Tuning a nanobody against the pyocin activator PrtN

How does a binder match a surface that is oily in one place and carries both positive and negative charges in another? The site on pyocin activator protein PrtN, from Pseudoalteromonas luteoviolacea, poses this problem, with a partly hydrophobic loop beside helices rich in acidic and basic side chains. All structures and binding effects here are computed estimates, and none has been tested by experiment.

Target sequence: MSAVSGNLPSGSTHSDSGKPDFEKVLVAKYGVLIPPAEVWRVLGYPSHNAYRKAIQKKELPIPVFQINNRKGRFAFSIDVANWMNRIWEEKVTKNI

Starting nanobody: QVQLQESGGGLVQAGGSLRLSCTASGRTSIIGSMGWFRQAPGKEREFVATVTWSGSSTDYADSVKGRFTISRDNAKNTVYLQMNSLKPEDTAVYYCAAAKNYFSDKPSRVDYWGQGTQVTVSS

This is the structural model for those sequences.
């Protein structure tokens, strides 16, 4: 616990803005592909039904896609991470 | 505010090729996808192609599949549309489009538009 009161190390490039490294977090949990059962939760939909409606209306913030002989729609972790980065950017600029 | 600047339009003979470029400036960190729409005189603006900022996904209108290729250069905040085997019906003003979210077919999903570049394909 030696660094409890100190600032982050100067060599920590991933936390300069305090923003998490969303891609690293998502890849650690899911790998490069987010499975169909998890995509709607990761995108923050309140229910699977709300997510299904957004698909039908083509209102998803990222592409989702089918893979041959696999059920449901996948998403790339990088696309979700980039979407989370955009949300973070908008949160920062809204406070200015 | 995101600004989009197109280039590369012009006159070309049927069967020929043309490459469009679009460079984004301003708050480019909020761009999730970029692409192209086109509008012929007297017609509604129609989707041509899109690519995610990561490059992970591309999509094309059926009328251009196999002839047009969208690509991007991350270092230059630039997307390209390579248009091959051009036909007179490809004649239109081509608009660069950018959005916070992915788009594929609806102009209403586009957040930022360029001024357009004319492409004319002579028979």
């Amino acid at each position: 616990m030696s660094a409890v009161s100190g600032n982050l190390p100067s060599g920590s490039t991933h936390s300069d803005s305090g923003k998490p490294d969303f891609e690293k977090v998502l890849v650690a949990k899911y790998g490069v592909l987010i499975p169909p059962a998890e995509v709607w939760r990761v995108l923050g939909y309140p229910s699977h039904n709300a997510y299904r409606k957004a698909i039908q209306k083509k209102e998803l913030p990222i592409p989702v896609f089918q893979i041959n002989n696999r059920k449901g729609r996948f998403a790339f972790s990088i696309d979700v991470a980039n979407w989370m980065n955009r949300i973070w950017e908008e949160k920062v600029t809204k406070n200015i | 505010q995101v600004q989009l600047q197109e280039s590369g339009g012009g006159l070309v003979q049927a069967g020929g090729s043309l490459r469009l470029s679009c460079t984004a400036s301003g708050r480019t960190s909020i761009i999730g996808s970029m692409g192209w729409f086109r509008q012929a005189p007297g017609k509604e603006r129609e989707f041509v192609a899109t690519v995610t900022w990561s490059g992970s996904s591309t999509d094309y209108a059926d009328s251009v599949k196999g002839r047009f290729t969208i690509s991007r250069d991350n270092a230059k905040n630039t997307v390209y549309l390579q248009m091959n085997s051009l036909k007179p019906e490809d004649t239109a003003v081509y608009y660069c489009a950018a959005a916070k979210n992915y788009f594929s077919d609806k102009p209403s999903r586009v957040d930022y538009w360029g001024q357009g570049t004319q492409v004319t394909v002579s028979s």

Residues are numbered sequentially along each chain, not by an antibody convention. Mutations are always in the binder, in its loops CDR1, CDR2 and CDR3. Each candidate is made from, and compared with, the incumbent, the best design so far.

1. Q: Do S57L, N101V and Y102F together strengthen or weaken the modeled complex? A: They weaken it, and the starting design stays. In that design, CDR2's Ser57 rests on target Pro63 and CDR3's Asn101 on target Pro61. Binder Tyr102 lies against target Ile62 and Pro63 and forms a backbone-to-backbone hydrogen bond with Pro61. More hydrophobic side chains might seem to suit this loop, but the candidate has no reliable placement, and no single mutation can be blamed.

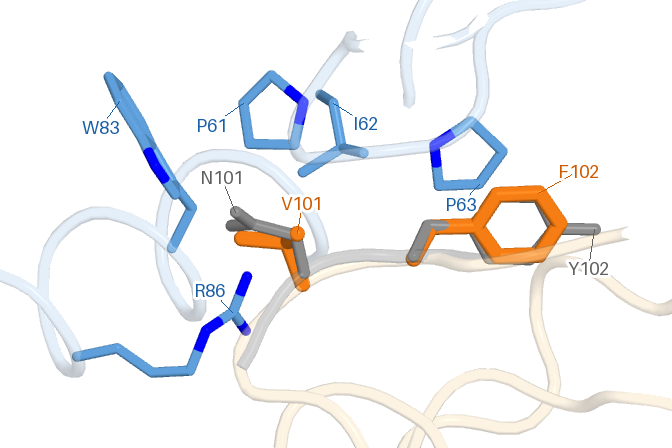
Y102F and N101V, laid onto the earlier design's pose near target Pro61, Ile62 and Pro63, with old side chains gray, new ones orange and target residues blue. The close-ups each come from a single predicted structure, whose polar contacts are dashed; only those that persist from model to model count as bonds in the text.

2. Q: Is predicted binding diminished in the W53D candidate? A: No; it is enhanced, and this candidate becomes the incumbent. Trp53, in CDR2, has no consistent contact with the target. Asp53 forms a salt bridge with target Arg86, and both touches and hydrogen-bonds to target Asn82. These gains apparently outweigh the cost of bringing a carboxylate near the like-charged target Asp79.

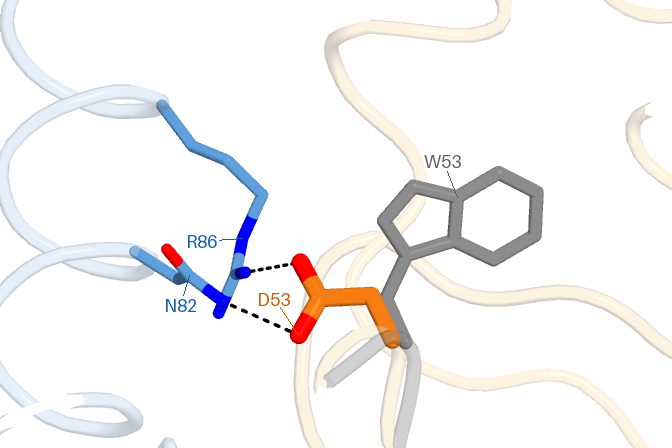
W53D beside target Asn82 and Arg86.

3. Q: Is the effect of D53S on predicted affinity positive, negative, or null? A: Negative, so Asp53 stays. Serine is shorter and uncharged, and only grazes target Asn82 and Arg86. Binder Arg27 picks up a salt bridge with target Glu89, which evidently does not compensate. Removing tryptophan's bulk is therefore unlikely to be the whole benefit of aspartate; its polar contacts seem to matter.

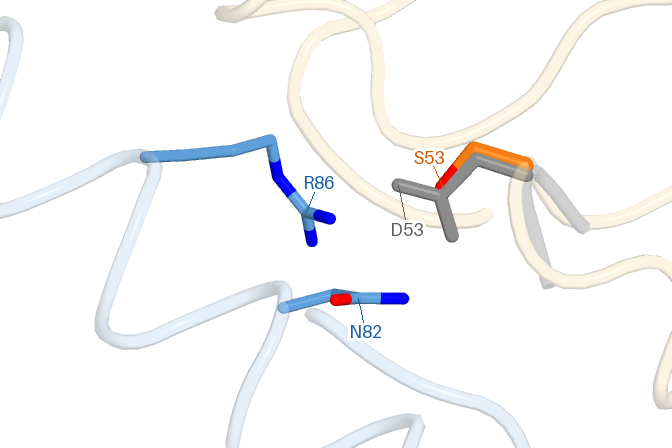
D53S beside target Asn82 and Arg86.

4. Q: Do R27S, S56A and S57L strengthen or weaken the computed complex? A: They weaken it greatly and are discarded. In CDR1, Arg27 only brushes target Glu89, Glu90 and Thr93, and Ser27 holds no lasting contact. In CDR2, Leu57 extends the packing from target Pro63 to Phe65 and Phe76. Ala56 still meets Phe76 but lacks the hydroxyl that bonds to target Asp79. That lost hydrogen bond is a plausible cost, though the mutations are not separated.

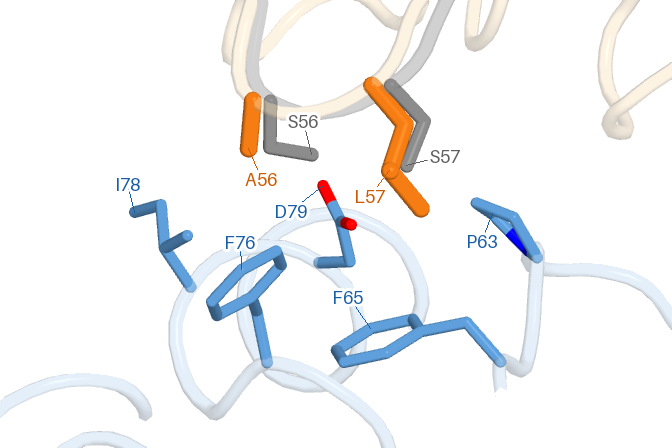
S57L and S56A among target Pro63, Phe65, Phe76 and Asp79.

5. Q: Is modeled binding diminished in the Y102N candidate? A: Yes, so Tyr102 is kept. Asparagine in CDR3 preserves the backbone bond to target Pro61 and the contact with Ile62, but no longer covers Pro63. Binder Arg109 also loses its bond to the backbone of target Leu60. New contacts, from binder Arg27 to the target Glu89 backbone and from binder Ser104 and Lys106 to target Lys58, do not make up the difference. The ring's packing on proline probably matters.

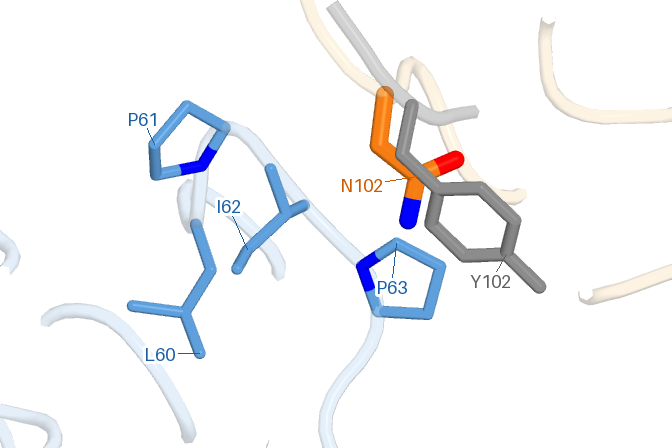
Y102N against target Leu60, Pro61, Ile62 and Pro63.

6. Q: Is the joint effect of T52I, D53R and K100R on predicted affinity positive, negative, or null? A: Roughly null, and the incumbent stands. In CDR2, Ile52 keeps threonine's contact with target Pro63 and also reaches Asp79, while Arg53 trades aspartate's bonds for a like charge beside target Arg86. In CDR3, Arg100 retains lysine's salt bridge with target Glu90 and backbone bond to Arg86. Binder Arg27 gains a bond to the target Glu89 backbone. Gains and losses may be canceling.

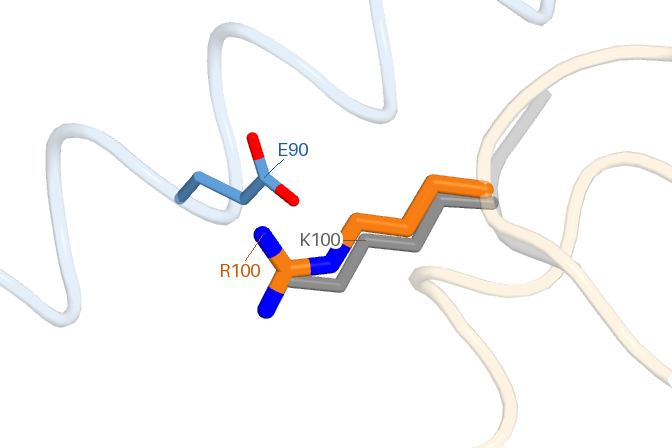
K100R beside target Glu90.

7. Q: Does I30Y strengthen or weaken the predicted complex? A: It weakens it, so Ile30 remains. This CDR1 isoleucine leans on target Glu89, and tyrosine spreads over both Glu89 and Glu90. The contacts do not explain the decline, a reminder that touching more of the target need not mean a better fit.

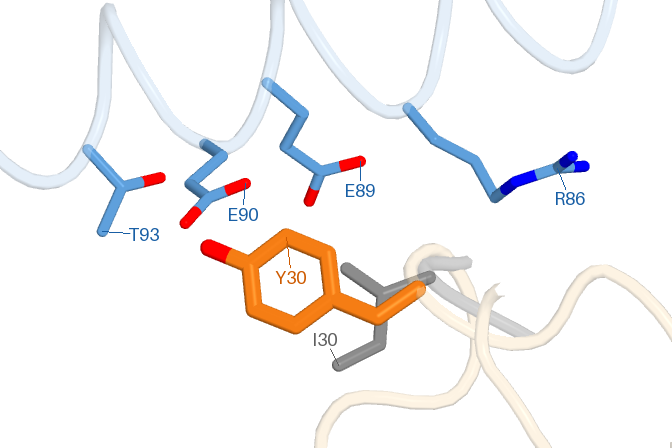
I30Y near target Arg86, Glu89, Glu90 and Thr93.

8. Q: Is computed binding diminished in the K100I candidate? A: Yes, diminished, and Lys100 is retained. The hydrogen bond from this CDR3 position to target Arg86 survives, since it uses the binder's backbone. The salt bridge with target Glu90 disappears with the charge. That is the likely cause, and it fits arginine keeping the bridge in candidate 6.

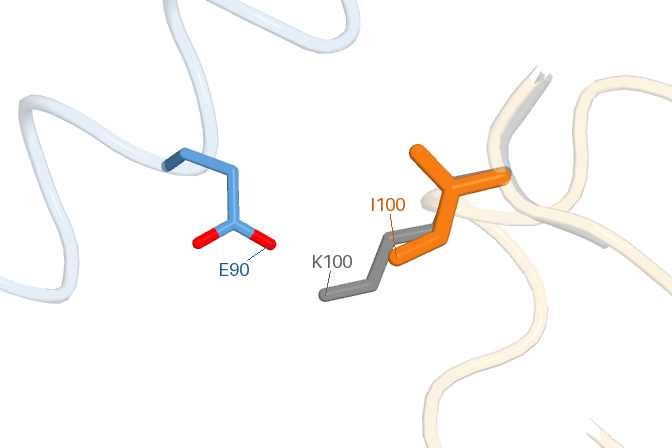
K100I beside target Glu90.

9. Q: Is the effect of S54L on modeled affinity positive, negative, or null? A: Strongly negative, so Ser54 stays. This CDR2 serine nestles against target Ile78 and hydrogen-bonds to Asp79. With leucine, no dependable pose is found. Leucine cannot make that side-chain bond and needs more room, and either drawback could be responsible.

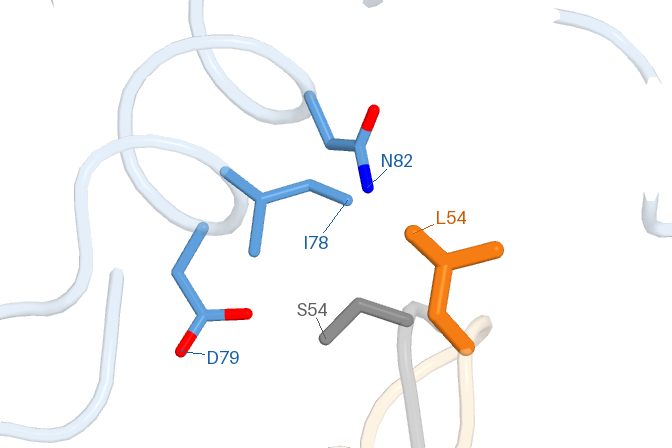
S54L near target Ile78, Asp79 and Asn82.

10. Q: Do S29T, I30W and Y102E strengthen or weaken the modeled complex? A: They weaken it severely and are dropped. In the incumbent, CDR1's Ser29 and Ile30 rest on target Glu89, and binder Tyr102 covers target Ile62 and Pro63. The candidate's position on the target is uncertain. A large ring at 30 and loss of the ring at 102 each echo an earlier setback, but neither is isolated here.

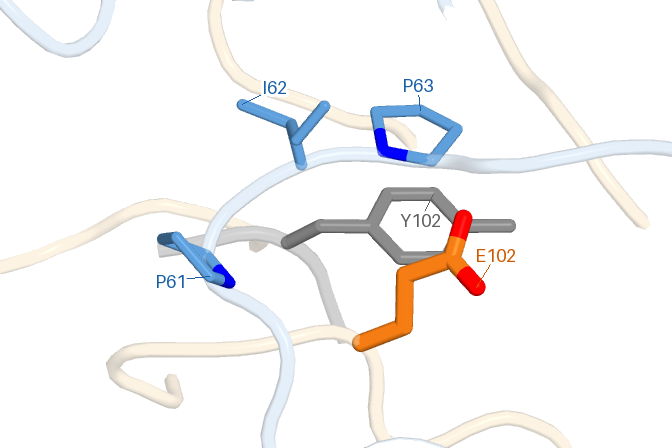
Y102E near target Pro61, Ile62 and Pro63.

11. Q: Is predicted binding diminished in the N101F candidate? A: Yes, sharply, and the incumbent is unchanged. Asn101, in CDR3, sits against target Pro61; with phenylalanine, the complex cannot be modeled with confidence. The space may be too tight for a ring, or may prefer a polar group. A polar preference would also fit the valine in candidate 1.

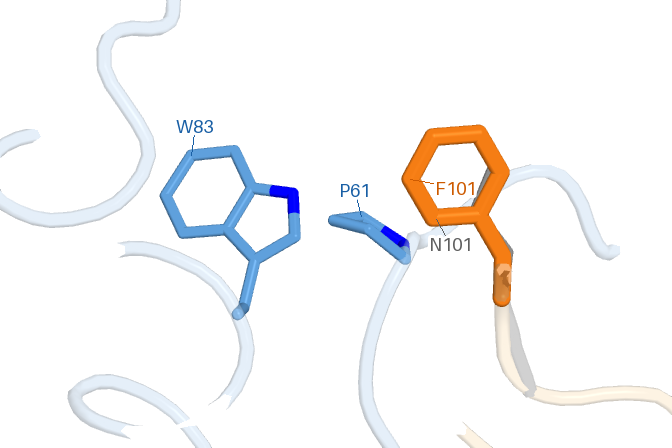
N101F near target Pro61 and Trp83.

12. Q: Is the effect of S57R on computed affinity positive, negative, or null? A: Positive, and Arg57 joins Asp53 in the new incumbent. This CDR2 arginine packs on target Pro63, as serine does. The only added contact is from binder Arg27 to the target Glu89 backbone, which also appears in candidates 5 and 6 without an overall gain. The contacts thus leave the improvement unexplained.

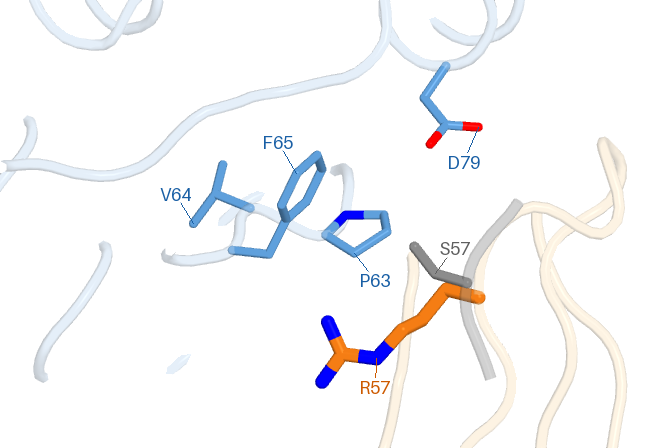
S57R near target Pro63, Val64, Phe65 and Asp79.

13. Q: Do T52I, S56T and N101D strengthen or weaken the predicted complex? A: They strengthen it greatly, and all three are carried forward. Each keeps its predecessor's partners on the target: Ile52 meets Pro63, Thr56 packs on Phe76 and bonds to Asp79, and Asp101 meets Pro61. Elsewhere, binder Ile30 reaches target Glu90, and binder Arg57 hydrogen-bonds to the backbone of target Val64. Isoleucine may suit the proline better, and threonine adds a methyl without giving up the hydroxyl, but the credit belongs to the set.

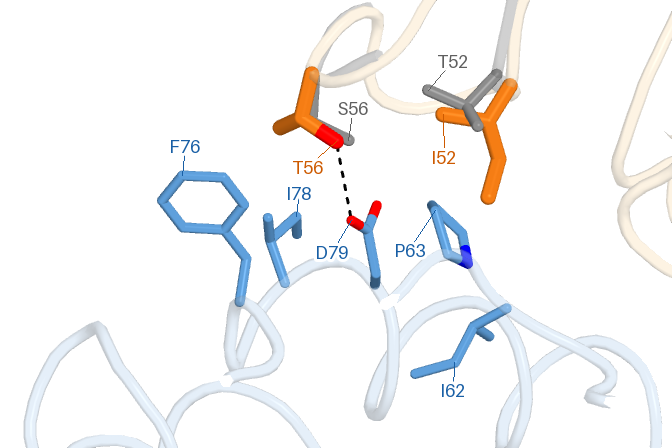
S56T and T52I among target Pro63, Phe76, Ile78 and Asp79.

14. Q: Is modeled binding diminished in the candidate with I52V, S54D and D105Y? A: Yes, heavily; it has no trustworthy pose and is set aside. Valine shortens the CDR2 side chain on target Pro63. Aspartate at 54 puts a negative charge where serine bonds to target Asp79. Tyrosine at 105, in CDR3, removes the charge that pairs with target Lys58. Any of these could contribute.

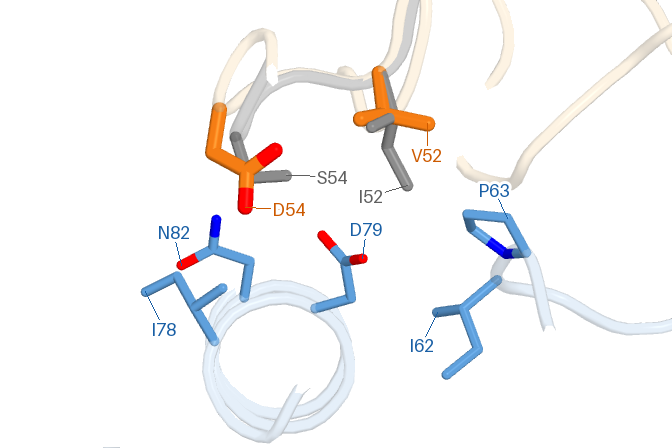
S54D and I52V, laid onto the earlier design's pose near target Pro63, Ile78 and Asp79.

15. Q: Is the combined effect of R27Q, T56P and Y102E on predicted affinity positive, negative, or null? A: Markedly negative, and none is kept. No convincing pose emerges, so the incumbent's contacts are the only guide. Glutamine replaces the CDR1 arginine bonded to the target Glu89 backbone. Proline removes the hydroxyl that meets target Asp79 and constrains CDR2. Glutamate puts a charge where tyrosine covers nonpolar target Ile62 and Pro63. Their shares of the loss are unknown.

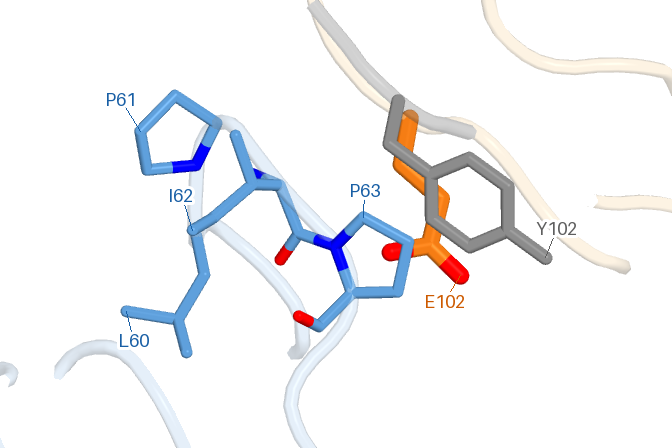
Y102E near target Leu60, Pro61, Ile62 and Pro63.

16. Q: Does D53R strengthen or weaken the computed complex? A: It weakens it, so Asp53 stays. Arginine gives up the contacts with target Asn82 and turns the salt bridge with target Arg86 into a meeting of like charges, the probable cause. Binder Ile52 gains contact with target Asp79, while binder Ile30 loses Glu90. In hindsight, the accompanying mutations may have masked this cost in candidate 6.

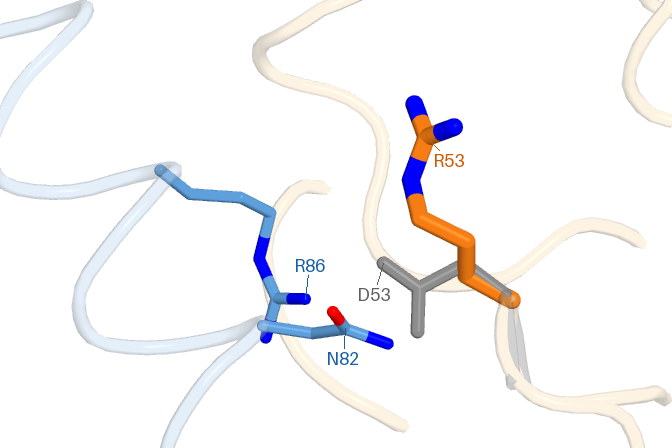
D53R beside target Asn82 and Arg86.

The best design overall is candidate 13, which carries T52I, W53D, S56T, S57R and N101D. It has a confidently modeled interface and is predicted to bind far better than the start.

Final sequence: QVQLQESGGGLVQAGGSLRLSCTASGRTSIIGSMGWFRQAPGKEREFVATVIDSGTRTDYADSVKGRFTISRDNAKNTVYLQMNSLKPEDTAVYYCAAAKDYFSDKPSRVDYWGQGTQVTVSS

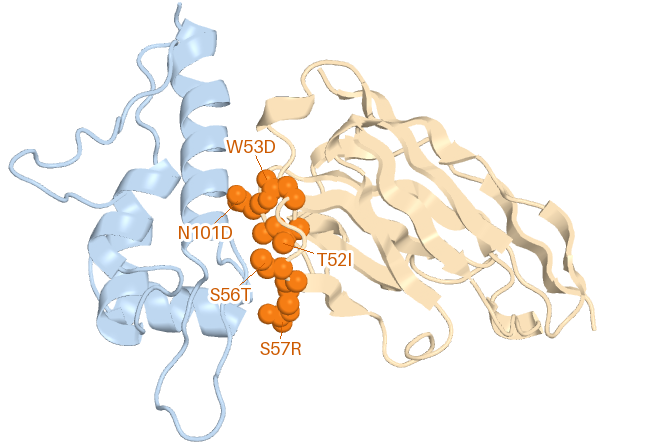
The whole final complex, with the target pale blue, the binder pale orange and the side chains that differ from the start as orange spheres.

Along the target's helices, the predictions favor matched charges and small hydrogen-bonding groups. That means aspartate at binder position 53 for target Asn82 and Arg86, a positive side chain at 100 for target Glu90, and hydroxyls at 54 and 56 for target Asp79. Binder Asp105 pairs with target Lys58, though it is never varied alone.

On the target's Pro61 to Val64 loop, the predictions favor tyrosine at binder position 102, a compact polar residue at 101 and arginine at 57. Ile52, Thr56 and Asp101 are supported as a group. They count against a positive charge facing target Arg86, against stripping the charge from binder position 53 or 100 or the ring from 102, and against bulkier side chains at 30, 54 and 101.